User: What is the target, and where does the binder sit?

Advisor: It is a DUF2262 domain-containing protein from Apibacter adventoris, possibly just one domain of it. The site combines a loop and strand near the N-terminus with a nearby helix. All structures and outcomes here are computed rather than measured.

User: The binder is a nanobody, numbered sequentially along its chain like the target.

Target: MNHMEFINNFQIKNNQLIGVMTIPNLYDSVEFSFNIEKKAADISDFKELINKSKDFIIQLDKNKISKITTFVSEEITDAAYEGIDYEYSKQDIYKLKNDLKIKRINFYNEDMIIFFESNKIFTEMKISCQMDYEFNIEDITVG

Starting nanobody: EVQLVESGGGVVQPGGSLRLSCVASRIDISDDWMAWYRQTPGNQRDWLATIIGDNSTGYADSVKGRFTVSRDNAKNTVYLQMNSLRPEDTALYYCRDIDYDYWGQGTLVTVSS

The predicted pose of the binder on its target:
Amino acid sequence: MNHMEFINNFQIKNNQLIGVMTIPNLYDSVEFSFNIEKKAADISDFKELINKSKDFIIQLDKNKISKITTFVSEEITDAAYEGIDYEYSKQDIYKLKNDLKIKRINFYNEDMIIFFESNKIFTEMKISCQMDYEFNIEDITVG
Amino acid sequence: EVQLVESGGGVVQPGGSLRLSCVASRIDISDDWMAWYRQTPGNQRDWLATIIGDNSTGYADSVKGRFTVSRDNAKNTVYLQMNSLRPEDTALYYCRDIDYDYWGQGTLVTVSS
Repeated sequence: MNHMEFINNFQIKNNQLIGVMTIPNLYDSVEFSFNIEKKAADISDFKELINKSKDFIIQLDKNKISKITTFVSEEITDAAYEGIDYEYSKQDIYKLKNDLKIKRINFYNEDMIIFFESNKIFTEMKISCQMDYEFNIEDITVG
Repeated sequence: EVQLVESGGGVVQPGGSLRLSCVASRIDISDDWMAWYRQTPGNQRDWLATIIGDNSTGYADSVKGRFTVSRDNAKNTVYLQMNSLRPEDTALYYCRDIDYDYWGQGTLVTVSS
């Protein structure tokens, strides 16, 4: 593993391995969980999922982050102004995109849930994105 | 043949410290996931700590803050530093290469007043 540690400070709780990870050149510290269906008491049960997730994180560059945050920002902005007589602009989307930061990623066998924080615009809103390992967005949740 | 040999076990009083070593022969463990386990009679081996690379580590709740896993790849060796030892830490301690599923023979740690 290179100098930029992929996962660290990890422990196993039931069927989850939890800890902190680095996304190289983007984020120094992102919370994570690895989730498996097998009753987990051992680190070796997570090895395949950890390796799969490492491959995903290595490919996660600024261009891919920008595409994800743009799509999430469009969906959130559209939902936030739903049902009111206001036509949002590209500047509203751009402001949110620049405010979104990845806070946590929960990895599953088939997909993952990426949690974002918005510290200026939607400070109390839970924002998450369901994504597969091919960078396809499957769902966005705002709550 | 491939061997993992644990050493450094012994008898220590509660609150004491021990450092275990696991030396590998006929296999290069430099890039491998290495782990420590322990076992009491009649029970399964319990995972304690894992080191991935030089600085990626994880610990079981029961030992976090008291035990530290490390490696010296030049010596083909993995260490377990055990501090603030308790009677319930009494066990046979095993080193494991997770990548190849090799196990050592174990080294006995007894924490007793």

What does I52M/S56G do?

Advisor: In the binder's CDR2, Ile52 packs on target Phe10, and Ser56 hydrogen-bonds to the backbone of target Ile7. The mutant ranks better and becomes the current lead. Met52 reaches both Ile7 and Phe10, while binder Asp54 gains a hydrogen bond to target Phe6's backbone and a salt bridge to target Lys54. Flexible methionine and tiny glycine may let the loops fit closer, though neither is tested alone.

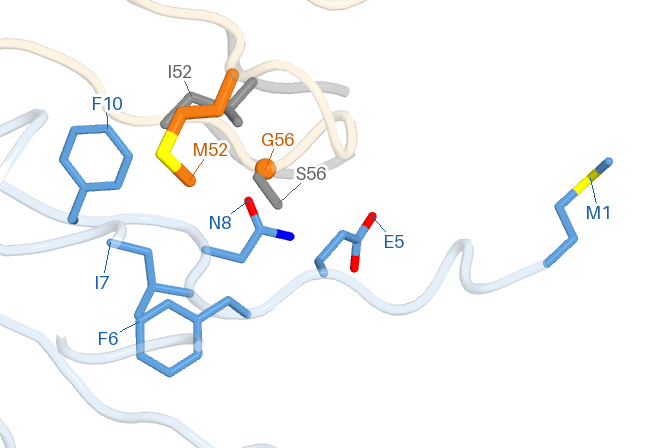
I52M/S56G beside target Ile7, Asn8 and Phe10, with old side chains gray, new ones orange and target residues blue. Each close-up shows one of several predicted models, with close polar atoms joined by dashes; the text counts only contacts that most of the models share.

User: What about R96N?

Advisor: Arg96 in CDR3 forms a salt bridge with target Asp42. Predicted affinity decreases sharply, and the model finds no reliable placement for the binder. Short, neutral asparagine probably cannot replace that charge pairing.

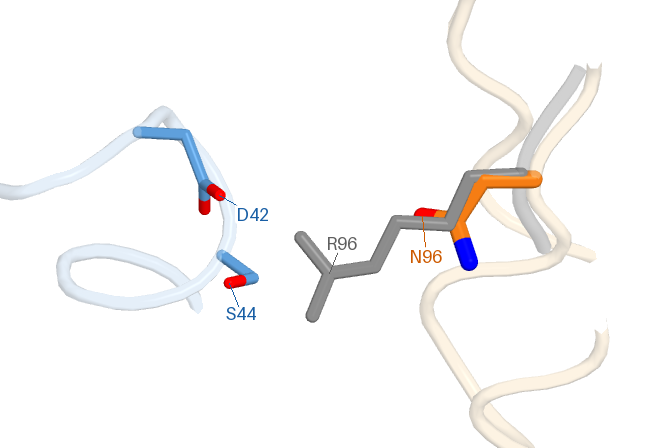
R96N with target Asp42 and Ser44.

User: And T50A/D99Q?

Advisor: Thr50 in CDR2 touches target Phe10 and Ile43, and Asp99 in CDR3 pairs with target Lys47. This mutant is predicted to bind more tightly and becomes the current lead. Ala50 keeps only Phe10, and Gln99 meets Lys47 through a backbone hydrogen bond. Binder Lys64 and Arg96 gain hydrogen bonds to target Asn9 and Ser44, which may outweigh the lost salt bridges to Lys47 and Lys54.

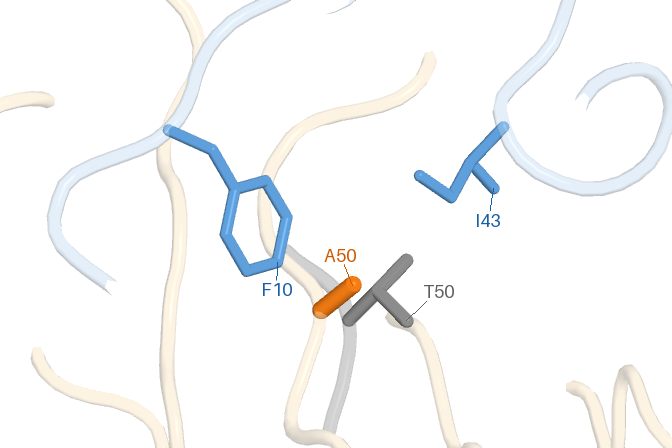
T50A with target Phe10 and Ile43.

User: How does M52F fare?

Advisor: Met52 lies against target Ile7 and Phe10. The swap ranks worse. Phe52 keeps Phe10 but trades Ile7 for target Phe6 and Ile43, so a rigid ring may fit here less well than a flexible chain.

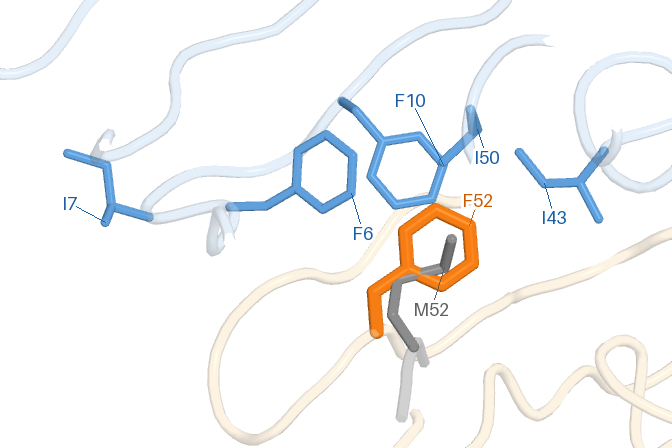
M52F among target Phe6, Ile7, Phe10 and Ile43.

User: What if Q99D restores the aspartate?

Advisor: Gln99 has the backbone hydrogen bond with target Lys47. Reverting is expected to hurt, so glutamine itself contributes. The salt bridge returns, but binder Ala50 loses target Phe10 and binder Lys64 loses target Asn9. The charge pair may cost a better fit elsewhere.

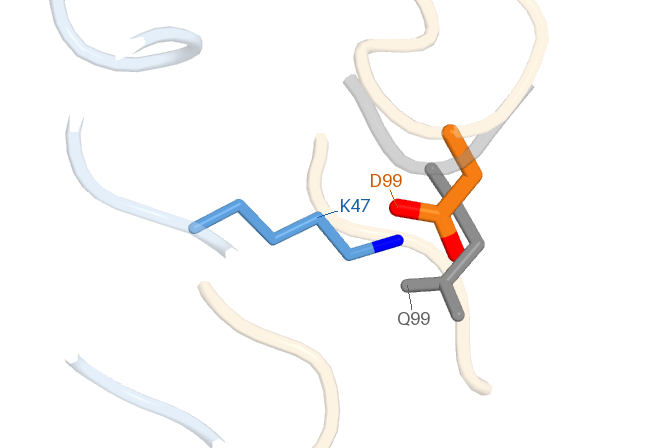
Q99D with target Lys47.

User: What happens with D54N/G56T?

Advisor: In CDR2, Asp54 touches target Glu5 and bonds to Phe6's backbone, while Gly56 only grazes the target's loop. The mutant ranks far worse. The binder shifts, with Asn54 bonding to the backbone of target Ile7 and Thr56 contacting Asn8, Asn9 and Phe10. Binder Thr57 loses its bond to Asn8, so the new contacts may displace more useful ones.

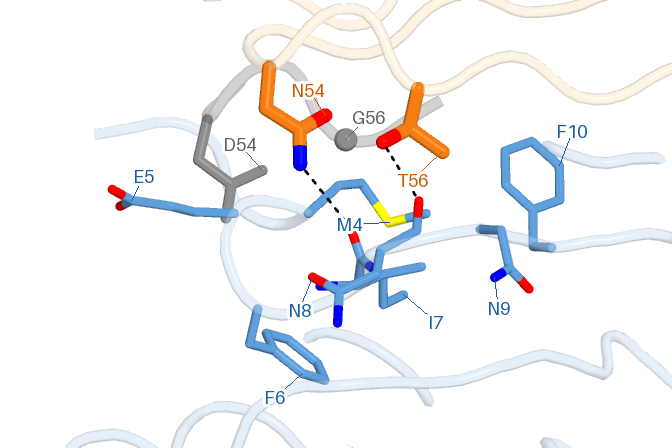
D54N/G56T along the target from Met4 to Phe10.

User: And A50T/I98V?

Advisor: Ala50 touches target Phe10, and Ile98 in CDR3 rests on target Ile43 and Ser44. Predicted affinity is essentially unchanged, and the current lead stays. Thr50 adds Ile43 and Val98 keeps both partners, so these modest swaps seem tolerated together.

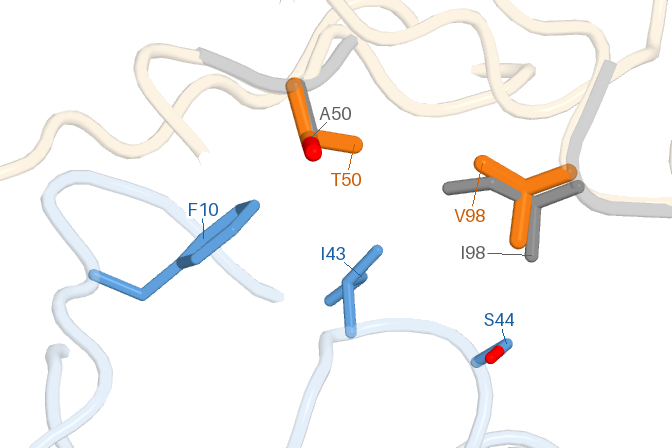
A50T/I98V with target Phe10, Ile43 and Ser44.

User: What does W33F do?

Advisor: Trp33 in CDR1 lies on the target helix at Lys47, Ile50 and Asn51. By the model, the mutant is more likely to bind, and it becomes the current lead. Phe33 contacts target Ile43 and Ile50, suggesting that a smaller, wholly nonpolar ring suits those isoleucines.

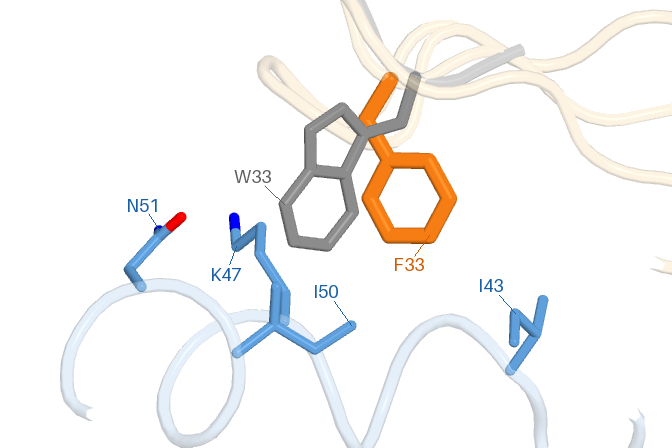
W33F with target Ile43, Lys47, Ile50 and Asn51.

User: How about F33Y/G56Y?

Advisor: Phe33 packs on those two isoleucines, and Gly56 skims the target's loop. The mutant ranks far worse, with no dependable binding arrangement. A hydroxyl at 33 may suit the nonpolar patch poorly, or a ring at 56 may crowd the loop.

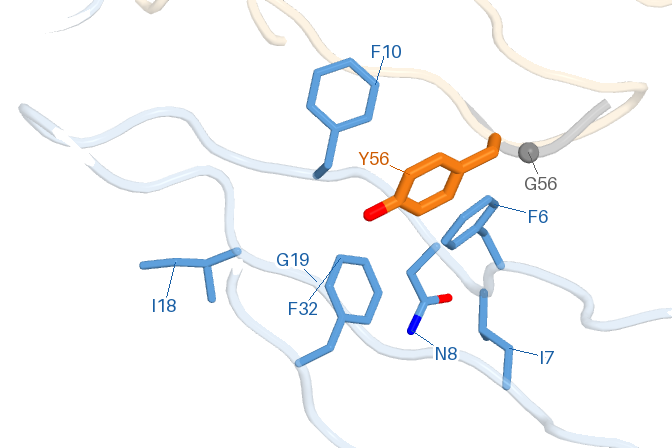
G56Y near target Phe6, Ile7, Asn8 and Phe10.

User: And D54Q/Y59D?

Advisor: Asp54 contacts target Glu5 and Phe6, while Tyr59 in CDR2 pairs backbones with target Phe10. Predicted affinity decreases. Gln54 makes a backbone hydrogen bond with Glu5, Asp59 has no lasting contact, and binder Met52 trades target Ile7 for Phe6. CDR2 seems to slip, though either swap could be responsible.

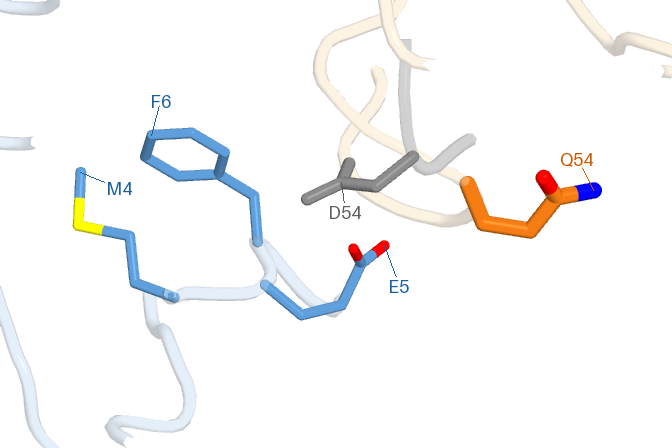
D54Q with target Met4, Glu5 and Phe6.

User: What about A50V?

Advisor: Ala50 sits against target Phe10. The mutant is predicted to bind far more weakly. Val50 touches target Ile43 instead, while binder Phe33 loses Ile43 and Met52 loses Ile7. Crowding is possible, but similarly sized threonine is tolerated in A50T/I98V, before Phe33 is present, so size alone does not explain it.

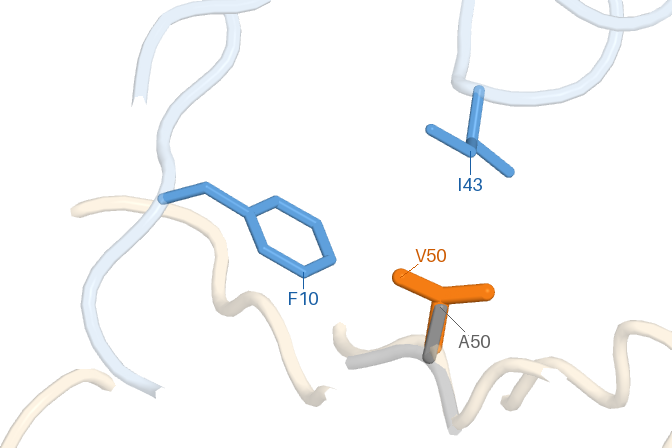
A50V with target Phe10 and Ile43.

User: And D54P?

Advisor: Asp54 touches target Glu5 and hydrogen-bonds to Phe6's backbone. The swap is expected to hurt greatly. Pro54 holds no stable contact, and binder Thr57 loses target Asn8. Proline lacks aspartate's hydrogen-bonding side chain and restricts the backbone, which probably reshapes CDR2.

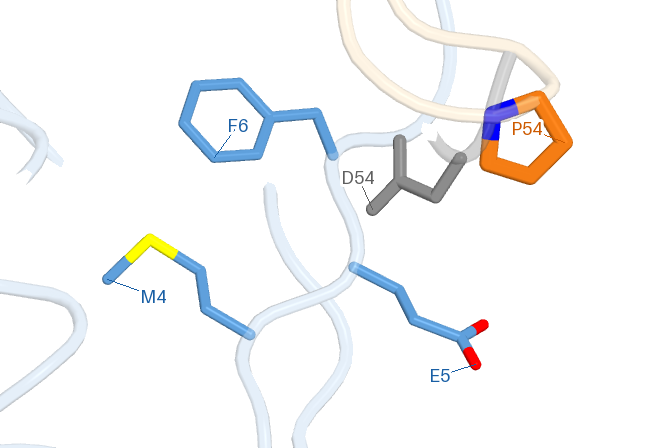
D54P with target Met4, Glu5 and Phe6.

User: How does M52L/G58D do?

Advisor: Met52 covers target Ile7 and Phe10, and Gly58 in CDR2 just brushes Phe10. The mutant ranks far worse, and its position on the target becomes uncertain. Branched leucine may fit poorly, or aspartate may put a charge against the ring.

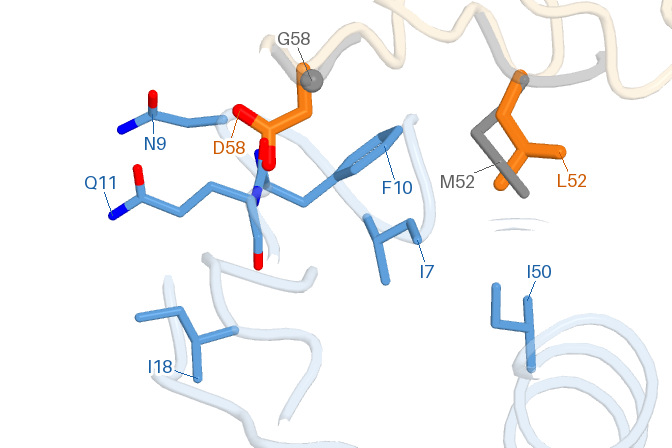
M52L/G58D laid onto the earlier design's pose, near target Ile7, Asn9 and Phe10.

User: What about M52I/G56N?

Advisor: Met52 packs on target Ile7 and Phe10, with Gly56 lightly touching nearby. Predicted affinity decreases steeply. Ile52 keeps both partners, and Asn56 touches Ile7 and bonds to target Asn8, but binder Asp54 loses target Glu5 and Phe6. A side chain at 56 may push it away, though the swaps are not separated.

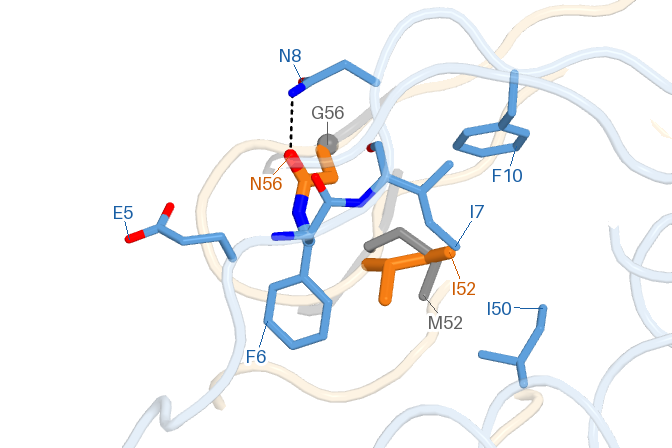
M52I/G56N near target Ile7, Asn8 and Phe10.

User: And D54R/Q99D?

Advisor: Asp54 meets target Glu5 and Phe6, and Gln99 bonds with target Lys47. The model rates this mutant far less likely to bind. Arg54 makes a backbone hydrogen bond with Glu5 but no salt bridge, and Asp99 keeps a backbone bond with Lys47. Q99D is already unfavorable alone, and losing the Phe6 bond probably adds to the cost.

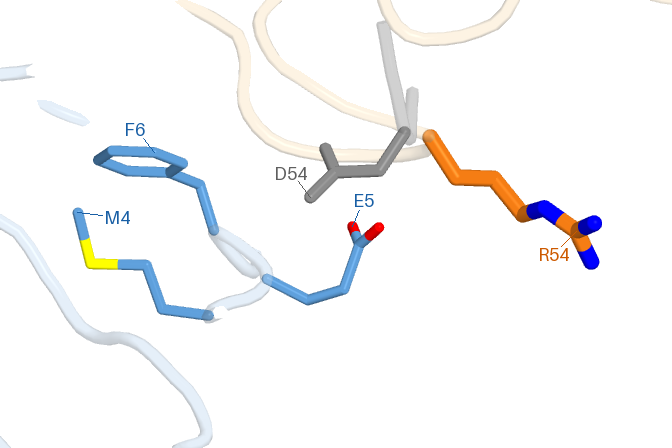
D54R with target Met4, Glu5 and Phe6.

User: What does T57I/I98T do?

Advisor: Thr57 in CDR2 makes backbone hydrogen bonds with target Asn8, Asn9 and Phe10. Ile98 packs on target Ser44 and has a backbone bond with Lys47. The mutant ranks far worse, and no convincing complex emerges. Both halves of the site may be disturbed, but no contacts are available to tell.

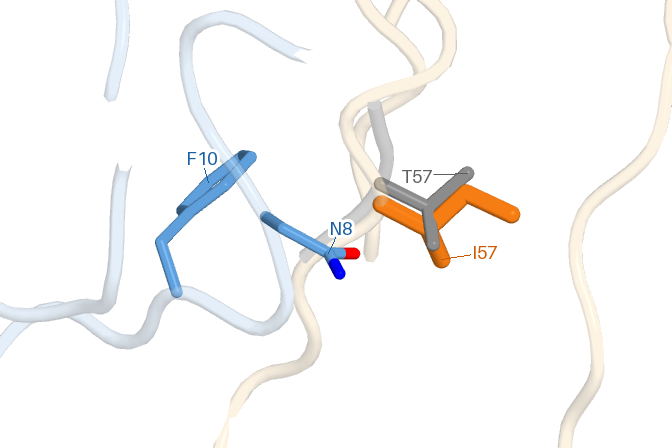
T57I with target Asn8 and Phe10.

User: And T57Y/Y59A?

Advisor: Both residues pair backbones with target Phe10, and Thr57 also bonds with Asn8 and Asn9. Much weaker binding is predicted. Tyr57 pairs with Asn8 and Phe10, Ala59 scarcely reaches Phe10, and binder Asp54 sits close to the like charge of target Glu5. These side chains may help position the backbone.

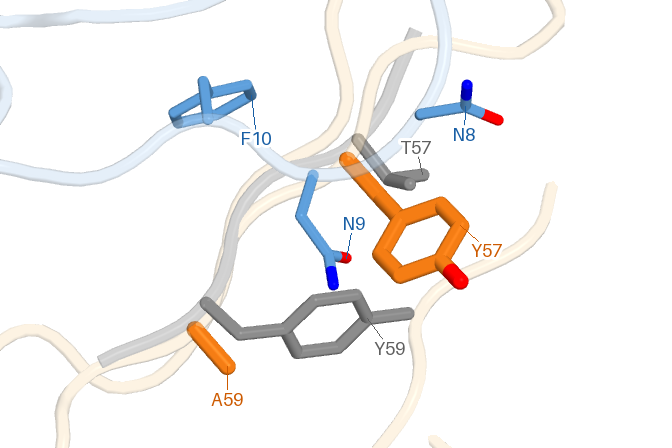
T57Y/Y59A with target Asn8, Asn9 and Phe10.

User: Which design is best overall?

Advisor: The current lead, carrying W33F/T50A/I52M/S56G/D99Q. It ranks far better than the start, and its interface is predicted with confidence.

Final nanobody: EVQLVESGGGVVQPGGSLRLSCVASRIDISDDFMAWYRQTPGNQRDWLAAIMGDNGTGYADSVKGRFTVSRDNAKNTVYLQMNSLRPEDTALYYCRDIQYDYWGQGTLVTVSS

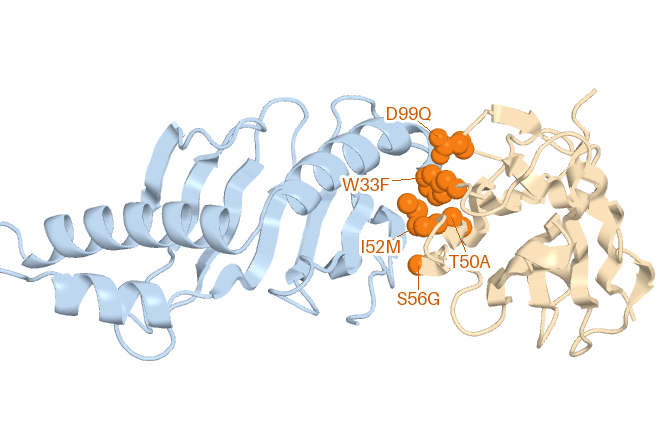
The final complex, with the target pale blue, the binder pale orange and changed side chains as orange spheres.

User: So what does this target want from a binder?

Advisor: Along the target's loop and strand, the predictions favor backbone pairing through binder Thr57 and Tyr59, with flexible Met52 and small Ala50 against target Phe10, and Asp54 bonding to target Phe6's backbone. Glycine seems preferable at 56 and 58, though that evidence comes only from paired swaps.

Around the helix, they favor nonpolar Phe33 on target Ile43 and Ile50, positively charged Arg96 at target Asp42, and neutral Gln99 beside target Lys47. Binder Ile98 and framework residues Tyr37, Trp47 and Lys64 complete the interface.

They disfavor losing the arginine at 96, and placing valine at 50, phenylalanine at 52, proline at 54 or aspartate at 99, even where the aspartate offers a salt bridge.